Client: The target is an ArsR/SmtB family transcription factor from Actinomycetes, possibly just one domain of it, and the binder is a nanobody.

The target sequence is: MLGRARAGLLEALRSPATTTELARALGVTPSAVSQHLRVLREAGLAERERSGRHVVHGITALGTSLLA

The starting nanobody is: QVQLVESGGGSVQAGGSLRLSCVASGDIPRIKLLGWFRQAPGKEREGVAALITVLGKAYYADSVKGRFTVSLDNAKNTVYLQMNSLKPEDTALYYCAAKTGRIKSLFSVEDFDYWGQGTQVTVSA

Here is the predicted structure of the unmutated complex.
């Protein structure tokens, strides 16, 4: 269950996005997105970068290869 | 610290099936990758299958695709390798392995942190 949700989030991260943008796109709460993003970052599948006042999330090279 | 214990090995004739089990204990939440490897006599240890726990997705070496299936029972902290249509060339010592932290590769021996002691699979013609 949670693995499918995280795989869907990883697909969305092919386009860099903020937590709020991802929550809106996936129809879930920002808190749920943040929890999934932390797990993906800990595994090395997602990364984040500060862009001004915002944090933008993206997929890593490894994450991309696993979605093929 | 993670401990891994394999079981379920044995002898079977070609065309047969076996299911291997690997029970994990210790720091389970940190496991990001579970792998099955095998080593035949005189050969290097090779990756057979991998499961990315946080995605619930499995990946296979070309030599076993369509014949082997990985599954996970989270309640028992057990990963399984179902091996169908077994061939003599599948004869090997099979190892369960785990990676904690950031995943680097799916099938490279040097990238896995924890290993079981192995369970023997023998497939006779």
């Amino acid at each position: 269950m949670l693995g499918r949700a995280r795989a869907g989030l990883l697909e969305a991260l092919r386009s860099p996005a903020t937590t709020t943008e991802l929550a809106r796109a996936l129809g879930v709460t920002p808190s749920a997105v943040s929890q999934h993003l932390r797990v993906l970052r800990e595994a090395g599948l997602a990364e984040r970068e500060r862009s001004g006042r915002h944090v933008v999330h993206g997929i890593t090279a490894l994450g991309t290869s696993l979605l093929a | 610290q993670v401990q891994l214990v394999e079981s379920g090995g044995g002898s079977v004739q070609a065309g047969g099936s076996l299911r291997l089990s690997c029970v994990a204990s210790g720091d389970i939440p940190r496991i990001k990758l579970l792998g099955w490897f095998r080593q035949a006599p005189g050969k290097e240890r090779e990756g057979v299958a991998a499961l990315i726990t946080v995605l619930g997705k499995a990946y296979y070496a070309d030599s076993v695709k369509g014949r082997f299936t990985v599954s996970l029972d989270n309640a028992k902290n057990t990963v399984y390798l179902q091996m169908n249509s077994l061939k003599p060339e599948d004869t090997a010592l099979y190892y369960c392995a785990a990676k904690t932290g950031r995943i680097k590769s799916l099938f490279s021996v040097e990238d896995f942190d924890y290993w079981g002691q192995g369970t023997q699979v023998t497939v006779s013609a």

What is the site like?

Consultant: It is mostly helical. Target residues A7, L10, V39, A43, L45, L62 and L66 offer nonpolar surface, while R6, R41 and E42 add charge. Numbering runs sequentially along each chain, without an antibody scheme. All structures, and all verdicts on binding, are computed rather than measured. Each candidate makes one change to the incumbent, the best design so far.

Client: What does E110→A do in the binder's CDR3?

Consultant: It is expected to leave affinity about the same. Neither glutamate nor alanine keeps a contact with the target, so the negative charge appears dispensable. The starting design remains the incumbent.

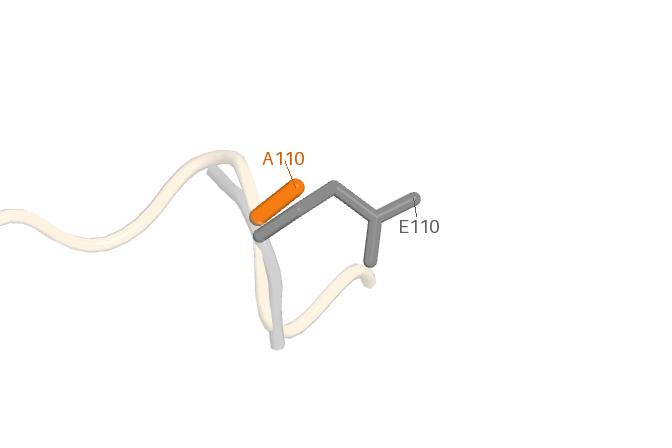
E110→A is shown with the old side chain gray and the new one orange; target residues, blue in close-ups, are too distant to appear here. Only one of the repeated predictions is pictured each time, with dashes for its possible hydrogen bonds; the text counts only contacts that most of the models share.

Client: And I103→L, also in CDR3?

Consultant: That is a predicted loss. The backbone hydrogen bond to target A43 survives, but leucine gives up isoleucine's packing against target L62. Since the two are equal in size, the position of the branch probably matters.

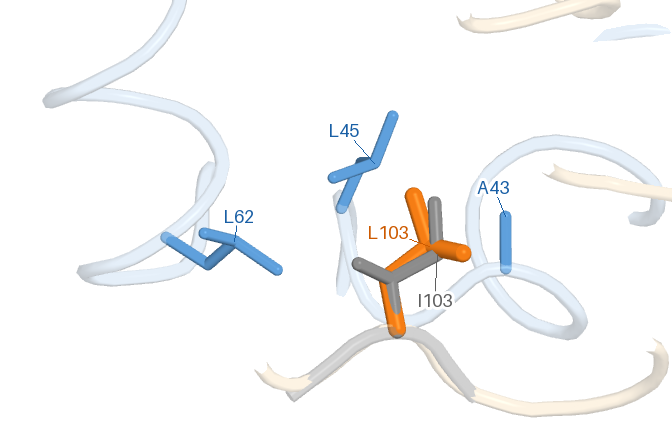
I103→L is shown with target A43, L45 and L62.

Client: What about I103→W?

Consultant: This candidate is predicted to bind far more weakly. Isoleucine bonds to the backbone of target A43 and rests on L62, whereas with tryptophan the binder cannot be placed reliably. The large ring may not fit, though no dependable contacts confirm that. I103 stays.

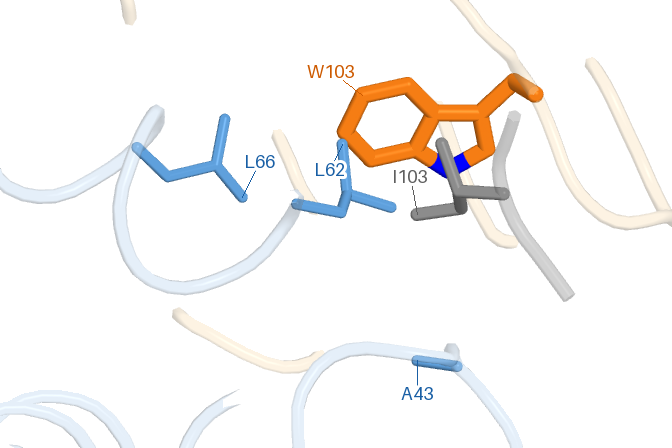
I103→W is shown with target A43, L62 and L66.

Client: How does A58→T fare in CDR2?

Consultant: It performs about like the incumbent in silico and is not kept. Neither residue engages the target steadily, so threonine's added hydroxyl and methyl seem to find no partner there.

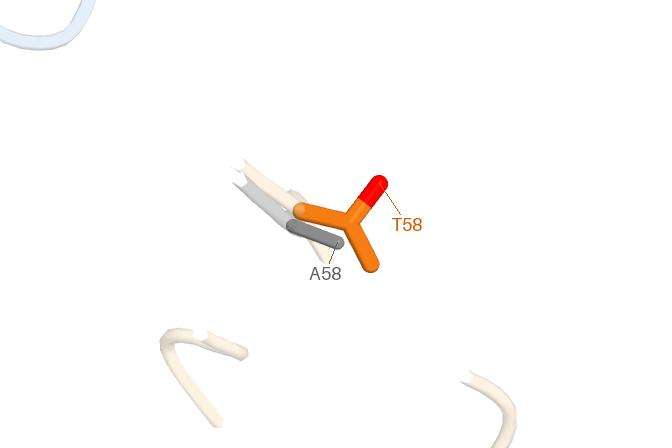
A58→T is shown, with no target residue close enough to draw.

Client: What happens with K32→T in CDR1?

Consultant: Predicted binding is essentially unchanged. Lysine forms a salt bridge with target E42 and lies against A43. Threonine retains only the A43 contact, but binder R30 now pairs with E42, which may compensate. The incumbent keeps K32.

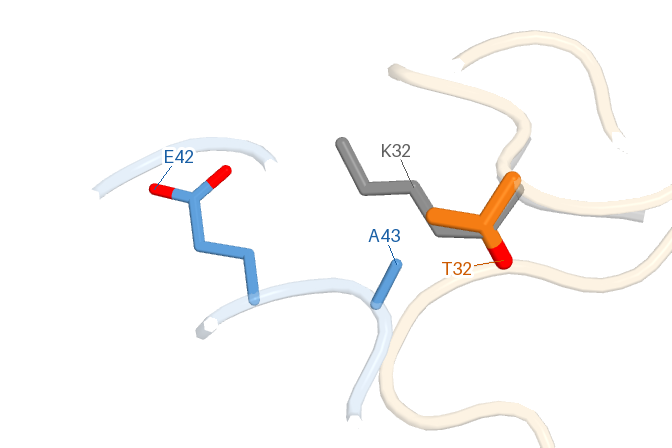
K32→T appears beside target E42 and A43.

Client: And G101→R in CDR3?

Consultant: It is expected to reduce affinity sharply. Glycine just grazes target E42 and A43. Arginine only brushes E42, and the salt bridge from binder K32 to E42 disappears. A positive charge near a glutamate can be favorable, but here the added bulk probably disturbs the local fit.

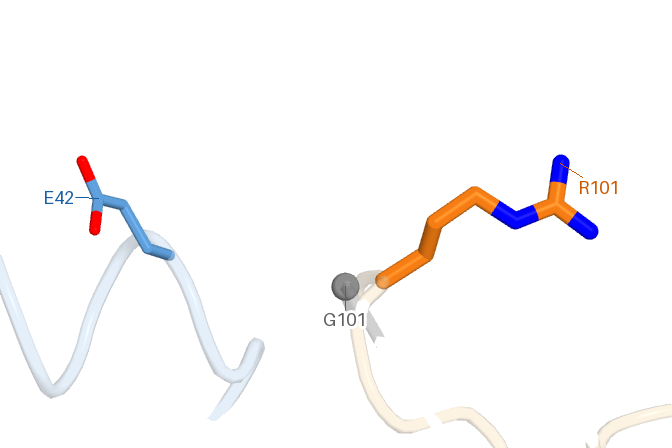
G101→R appears beside target E42.

Client: What does K104→W do in the same loop?

Consultant: It underperforms in silico. Lysine has a faint contact with target L62, and tryptophan has no lasting contact at all, so the extra nonpolar surface buys no packing. That small difference does not fully explain the result.

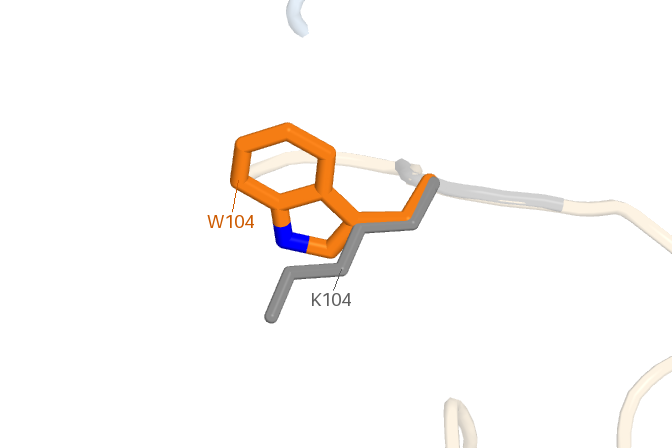
K104→W is shown, with no target residue within drawing range.

Client: How about L106→K, further along CDR3?

Consultant: That is predicted to weaken binding. Leucine sits against target L66, while lysine hardly reaches it. The likely cost is trading a good match between nonpolar side chains for a flexible, charged one that prefers water.

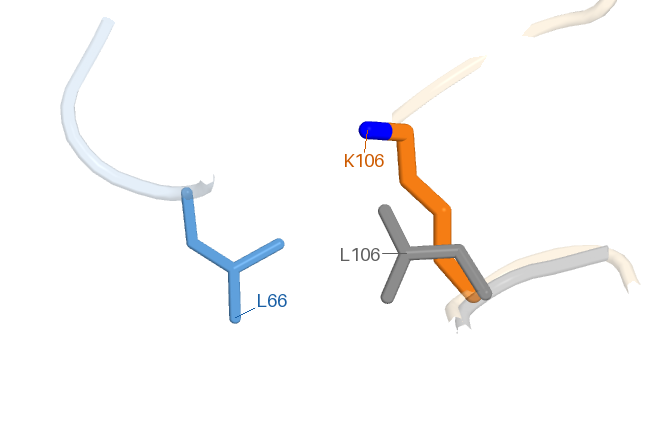
L106→K is shown with target L66.

Client: Back in CDR2, what comes of V54→Q?

Consultant: A large predicted loss. Valine nestles against target V39 while its backbone hydrogen-bonds to target R6. Glutamine yields no trustworthy bound arrangement, so I can only infer that a longer, polar side chain suits this nonpolar spot poorly.

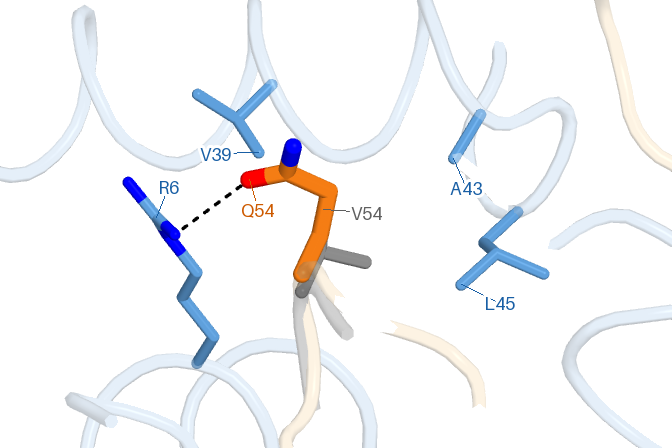
V54→Q is shown among target R6, V39, A43 and L45.

Client: And V54→S?

Consultant: It too is predicted to bind much more weakly. Serine preserves the backbone bond to target R6 but loses the packing on V39. This suggests that the bond alone is insufficient and that valine's methyl groups contribute substantially.

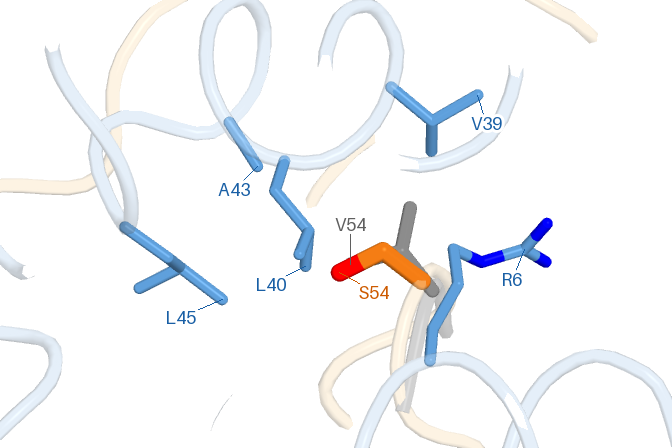
V54→S is shown among target R6, V39, L40, A43 and L45.

Client: What about V54→H?

Consultant: Histidine is expected to reduce affinity greatly. In place of valine's defined contacts with target R6 and V39, the whole placement becomes uncertain. A polar ring may be a poor substitute in both shape and chemistry. The starting design is still the incumbent.

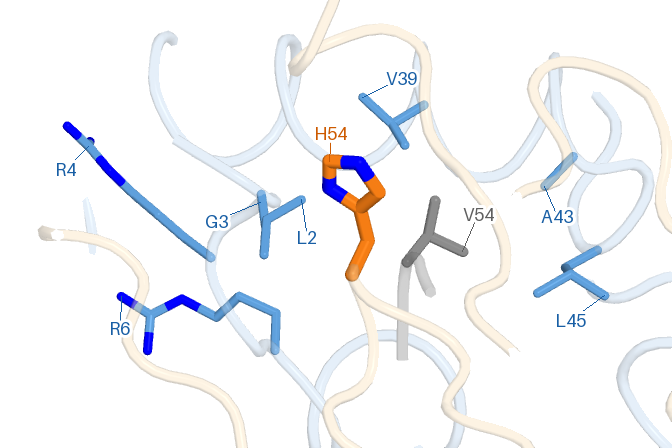
V54→H is shown with target residues including R6, V39, A43 and L45.

Client: How does K57→R do, also in CDR2?

Consultant: It is predicted to bind more tightly and becomes the incumbent. Lysine merely skims target L66, while arginine also comes lightly against A7, E11 and L67. Its broad guanidinium group may cover this patch better and feel the negative charge of E11. The contacts are all faint, however, with no salt bridge evident, so that explanation is tentative.

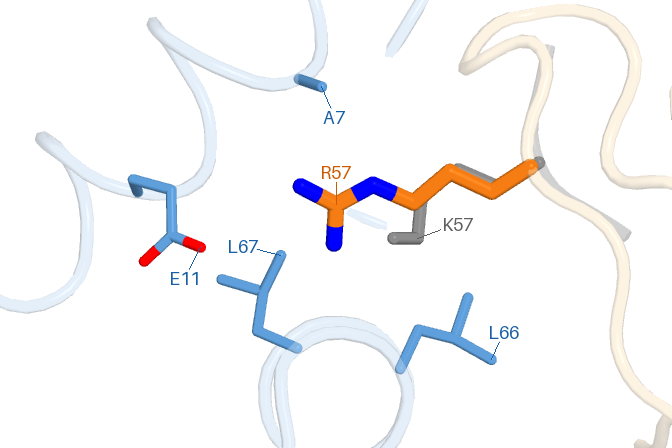
K57→R is shown with target A7, E11, L66 and L67.

Client: With R57 carried forward, what does V54→Y do?

Consultant: It underperforms badly in silico. Tyrosine keeps the backbone bond to target R6 and the V39 contact, adds packing on R6, H36 and L40, and hydrogen-bonds to H36. Yet binder L55 loses its contact with target L45. The ring may gain its contacts by displacing a neighbor. Taken together, the changes at 54 suggest a need for a compact, nonpolar side chain.

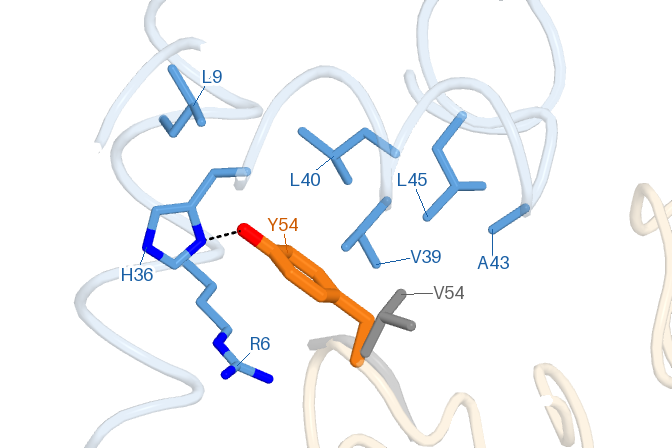
V54→Y is shown with target residues including R6, H36, V39, L40 and L45.

Client: And G101→V in CDR3?

Consultant: This is predicted to weaken binding severely. Glycine's light touches on target E42 and A43 vanish, and binder K32 now leans on E42 without forming the salt bridge. Arginine and valine both disrupt that pairing, so the loop probably needs glycine's small size or backbone freedom.

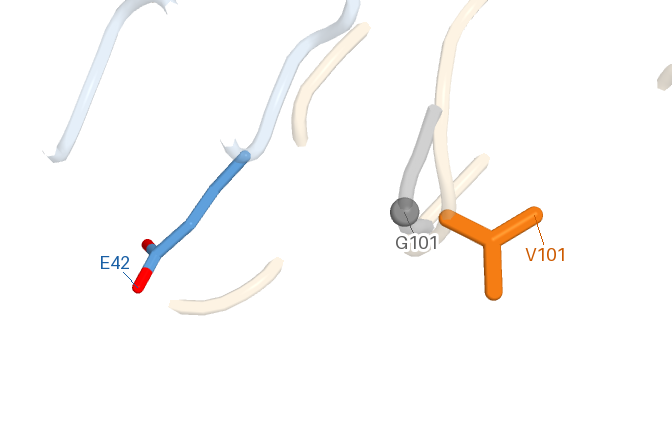
G101→V appears beside target E42.

Client: What happens with I52→V in CDR2?

Consultant: It is expected to enhance affinity, and joins R57 in the new incumbent. Valine rests on target L66 as isoleucine does. In addition, binder V54 now packs against target A43, and binder L55 against target L66. Removing one carbon plausibly lets the loop settle closer, so the benefit shows up at neighboring residues.

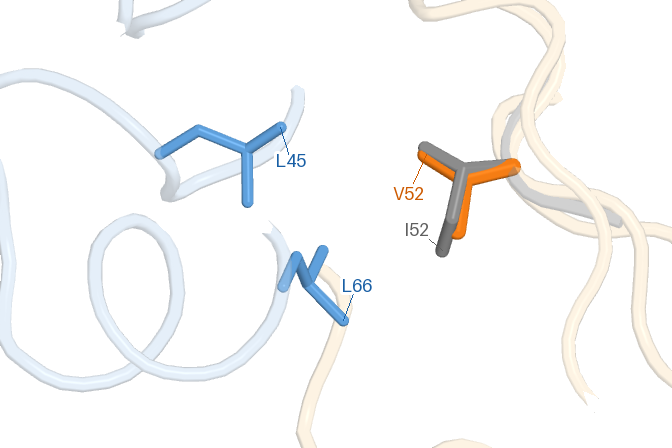
I52→V is shown with target L45 and L66.

Client: How does I28→T fare in CDR1?

Consultant: It is predicted to be neutral and is not adopted. Neither side chain holds a contact with the target. A backbone hydrogen bond that the incumbent has between binder R102 and target E42 drops out, with no evident cost.

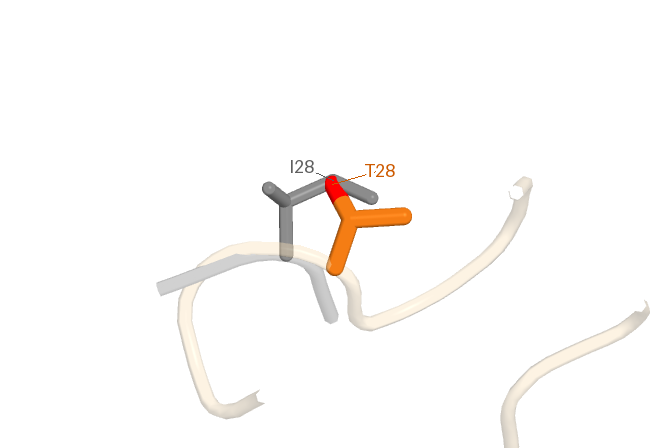
I28→T is shown, with no target residue near enough to include.

Client: What about L55→F in CDR2?

Consultant: That brings a large predicted loss. Leucine fits among target R6, A7, L10, L45 and L66. Phenylalanine keeps most of these but exchanges L10 for G3, and the backbone bond from binder R102 to target E42 is lost. Because that bond also goes in the neutral I28→T candidate, the likelier cause is a flat ring seating poorly where a branched chain reaches L10.

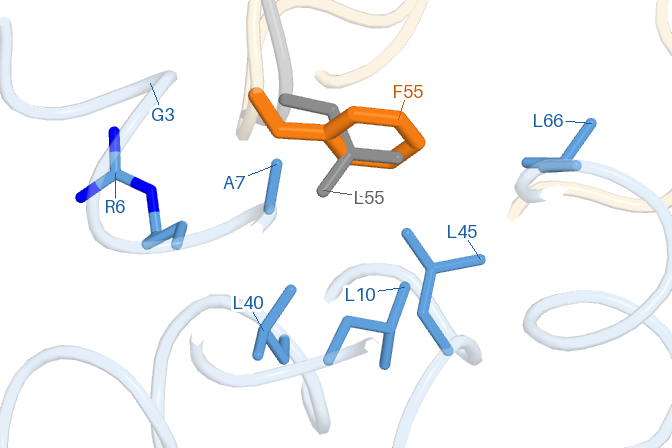
L55→F is shown among target G3, R6, A7, L10, L40, L45 and L66.

Client: And K32→S in CDR1?

Consultant: Expected affinity holds about level. Serine loses the salt bridge to target E42 and only glances off A43. As with threonine, binder R30 picks up E42, probably compensating, although here it also approaches the like-charged target R38. The incumbent stands.

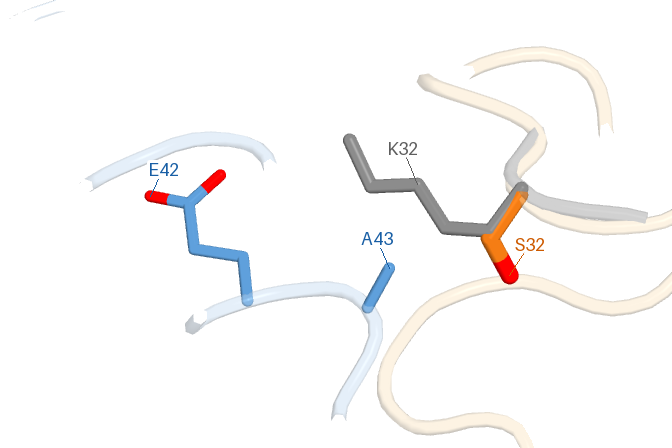
K32→S appears beside target E42 and A43.

Client: Which design comes out best overall?

Consultant: The one carrying K57→R and I52→V. With these two conservative CDR2 changes, it is predicted to bind far more tightly than the start, and its interface is modelled with confidence.

Its sequence is: QVQLVESGGGSVQAGGSLRLSCVASGDIPRIKLLGWFRQAPGKEREGVAALVTVLGRAYYADSVKGRFTVSLDNAKNTVYLQMNSLKPEDTALYYCAAKTGRIKSLFSVEDFDYWGQGTQVTVSA

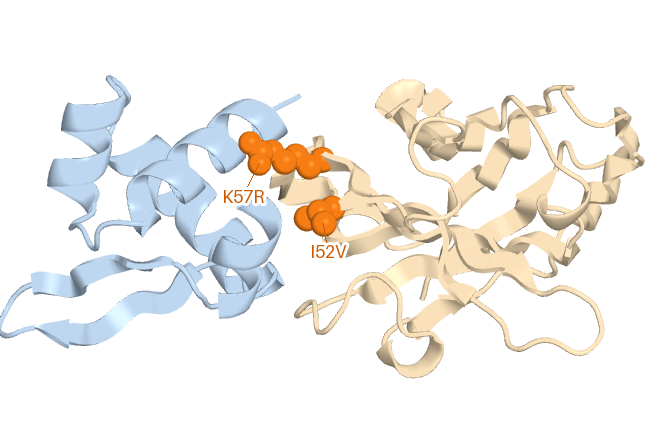
The final complex is shown with the target pale blue, the binder pale orange, and the changed side chains, V52 and R57, as orange spheres.

Client: So what does this target want from a binder?

Consultant: The predictions favor closely fitted aliphatic side chains on its nonpolar surface. In CDR2, that means V54 against target V39 and A43, L55 among target R6, A7, L10, L45 and L66, and valine over isoleucine at 52. In CDR3, it means I103 against target L62 and L106 against target L66. That L66 is a hub, also contacted by binder V52 and Y59, and arginine is preferred to lysine nearby at binder position 57.

Hydrogen bonds involving the backbone appear to align these contacts. Binder V54 bonds to target R6, Y59 to target L66, R102 to target R41 and E42, and I103 to target A43, although no candidate tests Y59 or R102. Binder position 32 tolerates threonine or serine, apparently because R30 can supply the positive partner for target E42. The changes at binder positions 28, 58 and 110, which lack steady contacts, make little predicted difference.

The predictions also favor keeping glycine at binder position 101, and avoiding polar or aromatic residues at 54, phenylalanine at 55, leucine or tryptophan at 103, tryptophan at 104 and lysine at 106. On this surface, a precise fit seems to count for more than added bulk or extra contacts.